Biochemist: The target is the signal recognition particle 9 kDa protein from Culicomorpha.

Target sequence: MVFAKSWEDFEIAAENMYIANPCQCRFTMKYTHQKNQVVLKLTDNVKCVQFKTEVLSDLKRIEKFSGNLMWLMASKE

Starting antibody Fv, with its heavy (HC) and light (LC) chains each numbered sequentially: VH: QVQLQESGAELVRPGASVKLSCKASGYTSTGAHINWVKQRPGQGLEWIGNILPVLDDINYNQKFKDKATLTVDKSSNTAYIQLSSPTSEDSAVYYCTRGTLYRQYWGQGTTLTVSA VL: DIQLTQSPALMSASPGEKVTMTCSASSSVSYMYWYQQKPRSSPKPWIYLTSNLASGVPARFSGSGSGTSYSLTISSMEAEDAATYYCQQVSGGIVTFGGGTKLELK

Here is the predicted structure of the unmutated complex.
């Protein structure tokens, strides 16, 4: 279980993990109100990459990425 | 602009271990798979394996599991493939690739010749 | 591992002709990728995620398919399209390539 050090590392790793194993990948996003923190996670049941941020300016690119990834995942099912 | 610079052509004797390199410039992310692909003269493409540097995760094609060793030096942004006990069957062009879902880059290829 | 069979292995087309080549998978795959390769050059990404053109790829190219059957189509052949085309998939972290279709200018 690894927290990516940057958004770019997480975004690229999540995309690469997804295309390598689309049927096994699960994506989650969790918001903790008290910490004002968002944690994103992608796992293929063996490996996991995570990103966490308390920076509000990240929310726009996180939302766009998350929407695109979820669309890809839903269209496969 | 992202470029993958592979090491120069190699001529080796059978059995002499060889290590090929692939250096990325204009790219700093550890999130992309680094793939190695083999192409023998006049033949198609064979995937050897990859490494995902952010997770230190390595996957091999079973055919190459005892032939190839993949490593990465994250500080120099350089990936390596080491071929053990080379034979004439290992004579080929070796490509490295990196990229994202939307944009993939290929190196120029390294020609390895294993003498008879 | 999933085997990819490309058909035909060799084909010719005159300028302006429609070209279609296929890639069949031994079991269902999620996405197909296509590469163009010319002599003495590395493969170039051509189509990703089944139907999206890579940067710089002319609009006359298209990709389609699902499950076990995928295709690359050129709506009107150009001389510069003569090349070998490879399909590729990833399943369970394992990458496989098709054997290639060599497209020649007639």
């Amino acid at each position: 279980m690894v927290f990516a050090k940057s958004w770019e590392d997480f975004e690229i790793a999540a995309e690469n993990m997804y295309i390598a194993n689309p049927c096994q990948c699960r994506f989650t996003m969790k918001y903790t109100h008290q910490k004002n923190q968002v944690v994103l996670k992608l796992t293929d049941n063996v490996k996991c990459v995570q990103f966490k941020t308390e920076v509000l300016s990240d929310l726009k690119r996180i939302e766009k990425f998350s929407g695109n990834l979820m669309w890809l995942m839903a269209s496969k099912e | 602009q992202v470029q993958l610079q592979e090491s120069g052509a190699e001529l080796v004797r059978p059995g002499a271990s060889v290590k090929l390199s692939c250096k990325a410039s204009g790219y700093t992310s550890t999130g992309a798979h680094i793939n190695w692909v083999k192409q023998r003269p006049g033949q198609g493409l064979e995937w050897i394996g990859n490494i995902l540097p952010v997770l230190d995760d390595i996957n091999y094609n079973q055919k190459f599991k005892d032939k190839a060793t993949l490593t990465v030096d994250k500080s120099s942004n350089t990936a390596y493939i080491q071929l053990s006990s080379p034979t004439s069957e290992d004579s080929a062009v070796y490509y490295c690739t990196r990229g994202t879902l939307y944009r993939q880059y290929w190196g120029q290829g390294t020609t390895l010749t294993v003498s008879a | 591992d999933i085997q990819l069979t490309q058909s035909p292995a060799l084909m010719s087309a005159s300028p302006g002709e429609k070209v279609t080549m296929t890639c069949s998978a031994s079991s269902s795959v999620s996405y197909m990728y296509w590469y163009q390769q010319k002599p003495r050059s590395s493969p170039k990404p051509w189509i990703y995620l089944t139907s999206n053109l890579a940067s710089g790829v002319p609009a006359r190219f298209s990709g389609s398919g699902s499950g076990t059957s995928y295709s690359l189509t050129i709506s009107s052949m150009e001389a510069e399209d003569a090349a070998t085309y490879y399909c590729q998939q990833v399943s369970g972290g394992i990458v496989t390539f098709g054997g290639g279709t060599k497209l020649e200018l007639k």

Structural biologist: All the structures and binding effects here come from computation rather than measurement.

Biochemist: What happens to affinity when HC G31I is introduced?

Structural biologist: Predicted affinity rises, and this becomes the reference, the best design so far and the base for further substitutions. The CDR-H1 glycine makes a backbone hydrogen bond with target A13, whereas isoleucine has no steady contact. The benefit may be indirect: HC Y27, A32 and L52 gain packing on target E8, I12 and A13, respectively, although other contacts go.

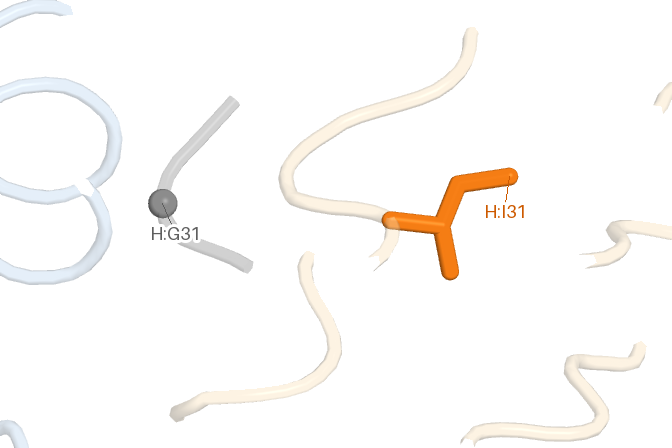
HC G31I, with the old binder laid onto the new pose: old side chains are gray, new ones orange and target residues blue, though none is close enough to draw here. Each close-up shows one of several predicted models, with close polar atoms joined by dashes; the text goes by what most predictions agree on, which may be fewer bonds.

Biochemist: After HC L52V + HC L101W + LC Y33S, how well does it bind?

Structural biologist: Less well, by prediction, so the reference stays. HC 52 moves from target A13 to N16, the tryptophan trades target Y18 and I19 for N68 and L72, and LC 33 loses target I19. The whole pose shifts, and no single substitution can be blamed.

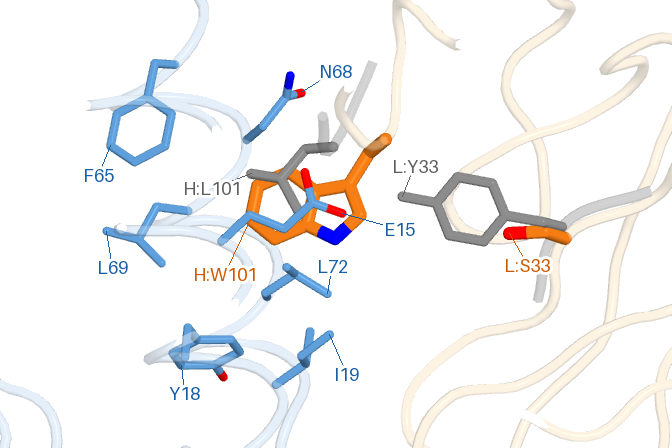
HC L101W and LC Y33S near target E15, Y18, I19 and L72, with the old binder laid onto the new pose.

Biochemist: Does HC H33G + HC G99L + HC L101I leave binding better or worse?

Structural biologist: Better in the model, and all three carry forward. In CDR-H3, isoleucine keeps leucine's contacts with target E15 and Y18 and exchanges I19 for L72. HC 33 and 99 give up hydrogen bonds to target N16, against which HC L52 now packs. Isoleucine's branching may suit this helical surface, but its contribution isn't isolated.

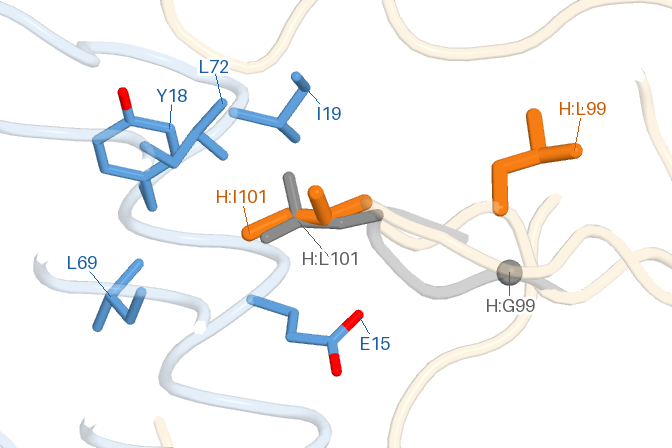
HC L101I and HC G99L with target E15, Y18, I19 and L72.

Biochemist: Does HC A32Q + LC S30Q raise, lower or preserve binding?

Structural biologist: It raises predicted binding, and both join the reference. HC Q32 retains alanine's contact with target I12, and also packs against and hydrogen-bonds to D9. LC Q30 stays on target P22 and replaces a backbone hydrogen bond to K76 with packing. Glutamine's longer reach and polar tip could help at either site.

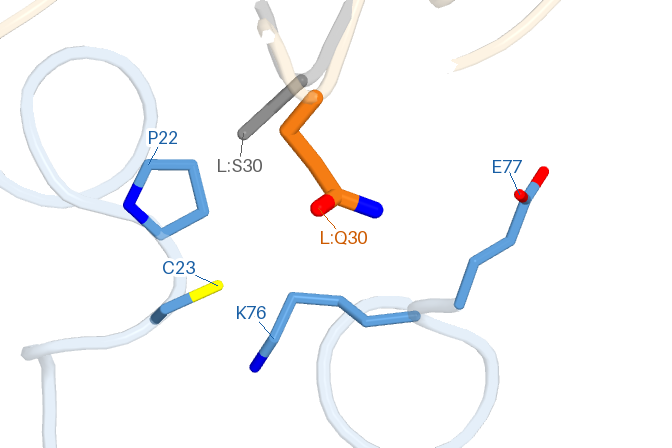
LC S30Q with target P22, C23, K76 and E77.

Biochemist: What does HC I101W do to affinity?

Structural biologist: Computed affinity falls. Tryptophan keeps isoleucine's contacts, adds a hydrogen bond to target E15 and reaches I19, F65 and L69. However, neighbouring HC Y102 stops packing against target E15. Perhaps the bulky ring crowds the loop at a cost that outweighs its extra contacts.

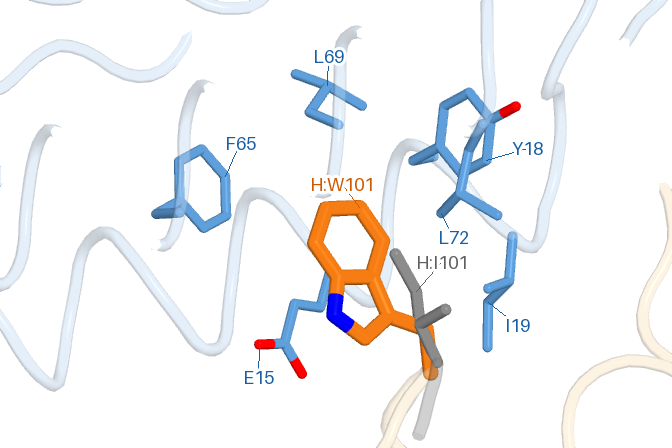
HC I101W with target E15, Y18, I19, F65, L69 and L72.

Biochemist: How well does it bind after HC D57Q + HC Y102Q?

Structural biologist: Far less well, the prediction says. HC 57 still touches target K47, but a neutral amide cannot keep the salt bridge. HC 102 loses its ring's packing against target E15 and L72 and only grazes N68. Either loss could matter, and this trial doesn't separate them.

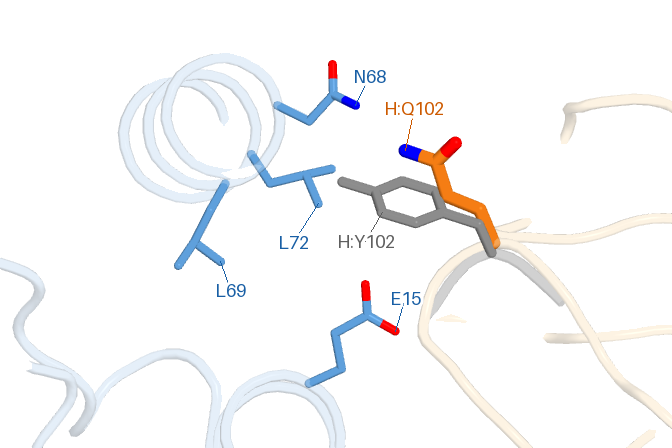
HC Y102Q with target E15, N68, L69 and L72.

Biochemist: Tell me whether HC L52P + HC T100F binds better or worse than the reference.

Structural biologist: Much worse, as modelled. Proline loses leucine's contact with target A13. Phenylalanine reaches target I12 but lacks the hydroxyl of threonine, and the hydrogen bond to E15 goes. HC Q32 and L55 also lose packing, so the rigid proline, the large ring or both may disturb the surrounding loops.

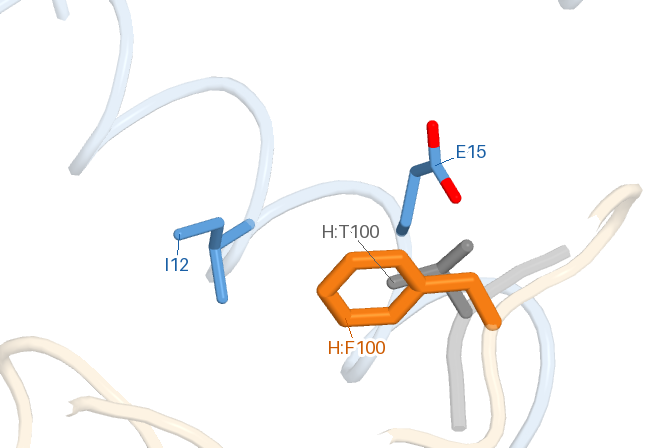
HC T100F with target I12 and E15.

Biochemist: Is binding raised, lowered or preserved by HC V54M + HC L55Q?

Structural biologist: Lowered, in the prediction. Methionine keeps target A4 and adds D9 and A13. Glutamine, though, exchanges leucine's packing on target V2, A13, M17 and V49 for hydrogen bonds to A13 and K47. That nonpolar patch plausibly prefers leucine, although the methionine may share the blame.

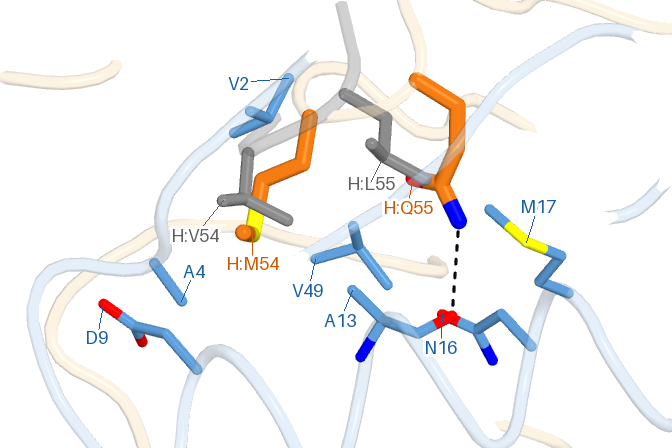
HC V54M and HC L55Q with target V2, A4, D9, A13, M17 and V49.

Biochemist: What happens to affinity with LC G93S?

Structural biologist: Predicted affinity holds about steady, and the reference keeps glycine. Both residues only brush target A20, with serine also grazing K47, while HC D57 loses its packing on that lysine. This CDR-L3 position seems peripheral enough to accept a small side chain.

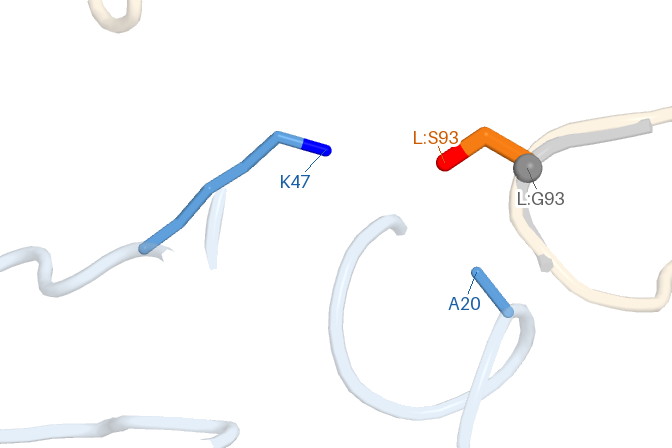
LC G93S with target A20 and K47.

Biochemist: After LC Y31G, how well does it bind?

Structural biologist: It is expected to bind less well. This CDR-L1 tyrosine hydrogen-bonds to target Y18 and lies against Y18 and P22, while glycine makes no lasting contact. As the only substitution, it suggests that the ring, its hydroxyl or both are useful here.

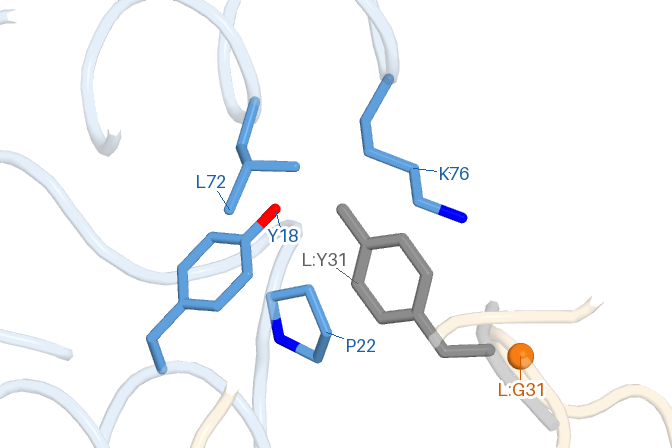
LC Y31G with target Y18, P22, L72 and K76.

Biochemist: Is LC Y31M + LC L49F better or worse than the reference?

Structural biologist: Far worse in predicted binding. Methionine holds on to target P22 but loses both the packing and the hydrogen bond with Y18. Phenylalanine keeps leucine's contact with target L72 and picks up Y18. A ring supplied from CDR-L2 apparently doesn't replace the tyrosine, and it may carry a cost of its own.

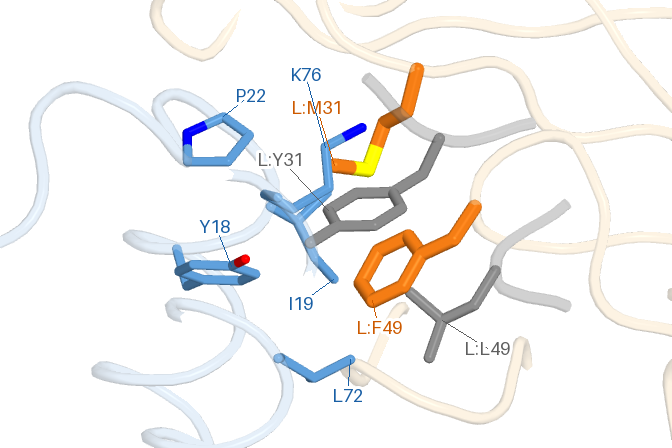
LC Y31M and LC L49F with target Y18, P22 and L72.

Biochemist: Does HC L99S + HC I101L + HC Y102R raise, lower or preserve binding?

Structural biologist: It lowers computed binding. Serine gains a backbone hydrogen bond to target N16, and leucine adds I19 to isoleucine's contacts. But arginine loses tyrosine's packing on target E15 and L72 and finds no steady partner, despite E15's opposite charge. HC T100 also lets go of target E15, and HC D57 loses its salt bridge. Together, these losses probably outweigh the gains.

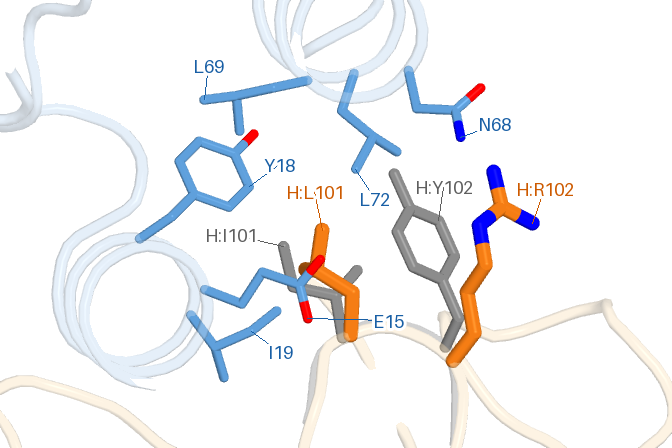
HC I101L and HC Y102R with target E15, Y18, I19 and L72.

Biochemist: How does affinity respond to LC Y31N?

Structural biologist: Modelled affinity falls. Asparagine loses tyrosine's contacts with target Y18 and P22 and merely skims E77. Its amide can form hydrogen bonds, but it is probably too short to reach the same partner and offers no broad ring for packing.

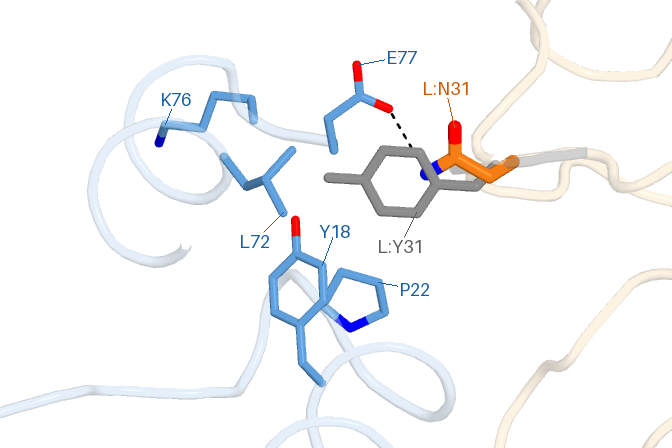
LC Y31N with target Y18, P22 and E77.

Biochemist: How well does it bind with HC D57S?

Structural biologist: About as well as before, by prediction, so aspartate stays. Serine loses the salt bridge and packing with target K47, while HC L55 gains contact with that lysine and HC L52 with target N16. The bridge is either worth little or compensated for. That points toward HC Y102Q in the earlier pair, though glutamine at HC 57 needn't behave like serine.

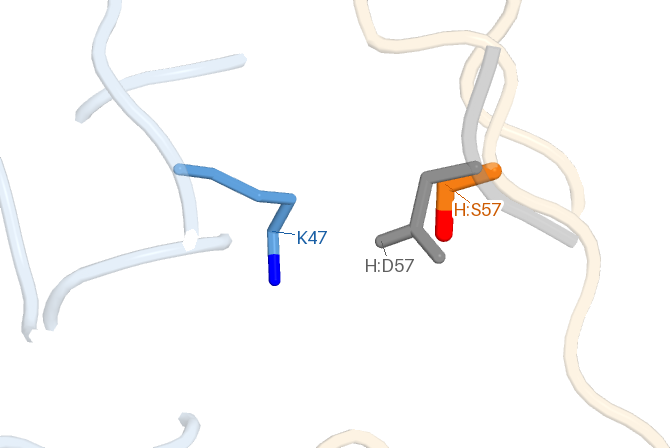
HC D57S with target K47.

Biochemist: Does HC T28I leave binding better or worse?

Structural biologist: Neither; predicted binding looks about equal, and the reference is unchanged. Threonine rests against target E8, whereas isoleucine rests against I12. One contact seems to stand in for the other.

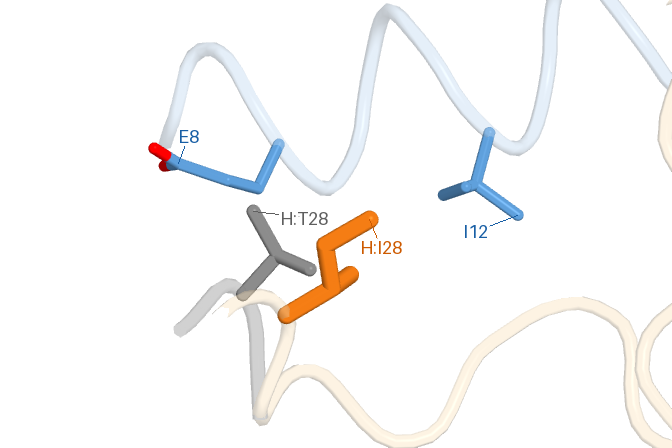
HC T28I with target E8 and I12.

Biochemist: Is binding raised, lowered or preserved with HC L52S + HC L55I + HC Y102R?

Structural biologist: Sharply lowered, according to the prediction. In the reference, the two leucines together cover target V2, A13, M17 and V49, and the tyrosine meets E15 and L72. The variant can't be placed reliably on the target, so there are no trustworthy new contacts to explain the drop.

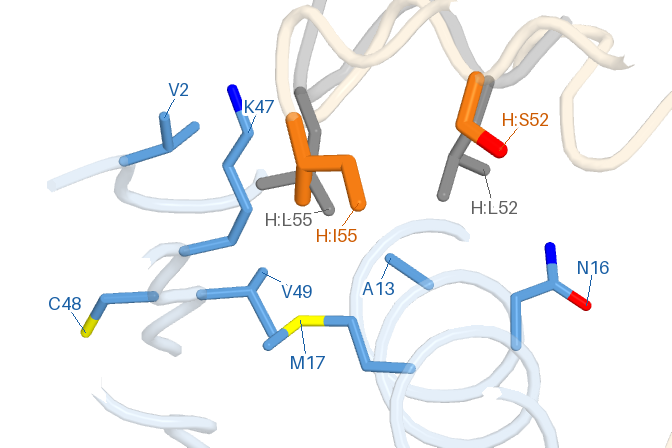
HC L52S and HC L55I with target V2, A13, M17 and V49.

Biochemist: What happens to affinity when HC L55K goes in?

Structural biologist: Predicted affinity falls steeply. Lysine leaves the patch formed by target V2, A13, M17 and V49, making only glancing contact with V46 and K47. HC Q32 and L52 lose packing too. Burying a charge on a nonpolar surface is costly, and target K47 may repel it, which fits the earlier decline when polar glutamine occupies this position.

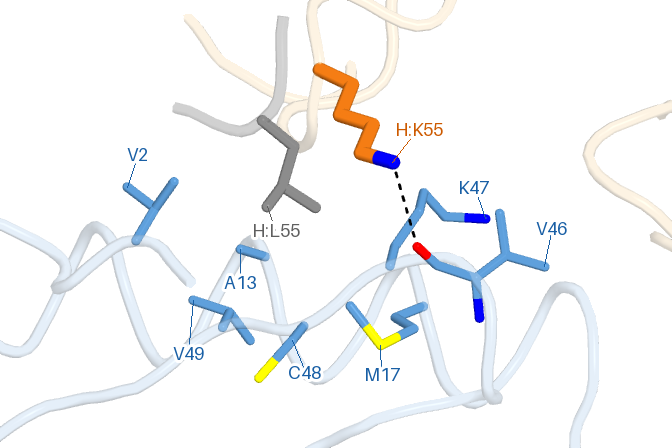
HC L55K with target V2, A13, M17, V46, K47 and V49.

Biochemist: Which design is best overall?

Structural biologist: The one carrying HC G31I + HC A32Q + HC H33G + HC G99L + HC L101I + LC S30Q. It is predicted to bind far better than the starting Fv, and its interface is modelled with confidence.

Its sequence: VH: QVQLQESGAELVRPGASVKLSCKASGYTSTIQGINWVKQRPGQGLEWIGNILPVLDDINYNQKFKDKATLTVDKSSNTAYIQLSSPTSEDSAVYYCTRLTIYRQYWGQGTTLTVSA VL: DIQLTQSPALMSASPGEKVTMTCSASSSVQYMYWYQQKPRSSPKPWIYLTSNLASGVPARFSGSGSGTSYSLTISSMEAEDAATYYCQQVSGGIVTFGGGTKLELK

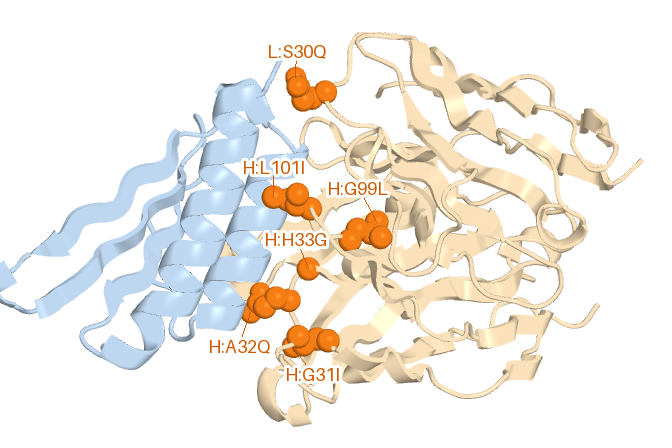
The whole final complex, with the target pale blue, the binder pale orange and side chains that differ from the start as orange spheres.

Biochemist: So what does this target want from a binder?

Structural biologist: The predictions favor nonpolar packing flanked by well-placed hydrogen bonds. Single substitutions give the clearest support to leucine at HC 55 on target V2, A13, M17 and V49, tyrosine at LC 31 against target Y18 and P22, and isoleucine rather than tryptophan at HC 101, beside target E15, Y18 and L72.

With less certainty, because they change only alongside other positions, the predictions favor glutamine at HC 32 bonding to target D9, leucine at HC 52 on target A13, and threonine at HC 100 with tyrosine at HC 102 around target E15. Isoleucine is preferred to glycine at HC 31 despite having no steady contact, while HC 28, HC 57 and LC 93 each tolerate the single substitution tried.

They argue against polar or charged residues at HC 55, removing the ring at LC 31 or, probably, HC 102, and adding bulk at HC 101 simply to touch more of the target.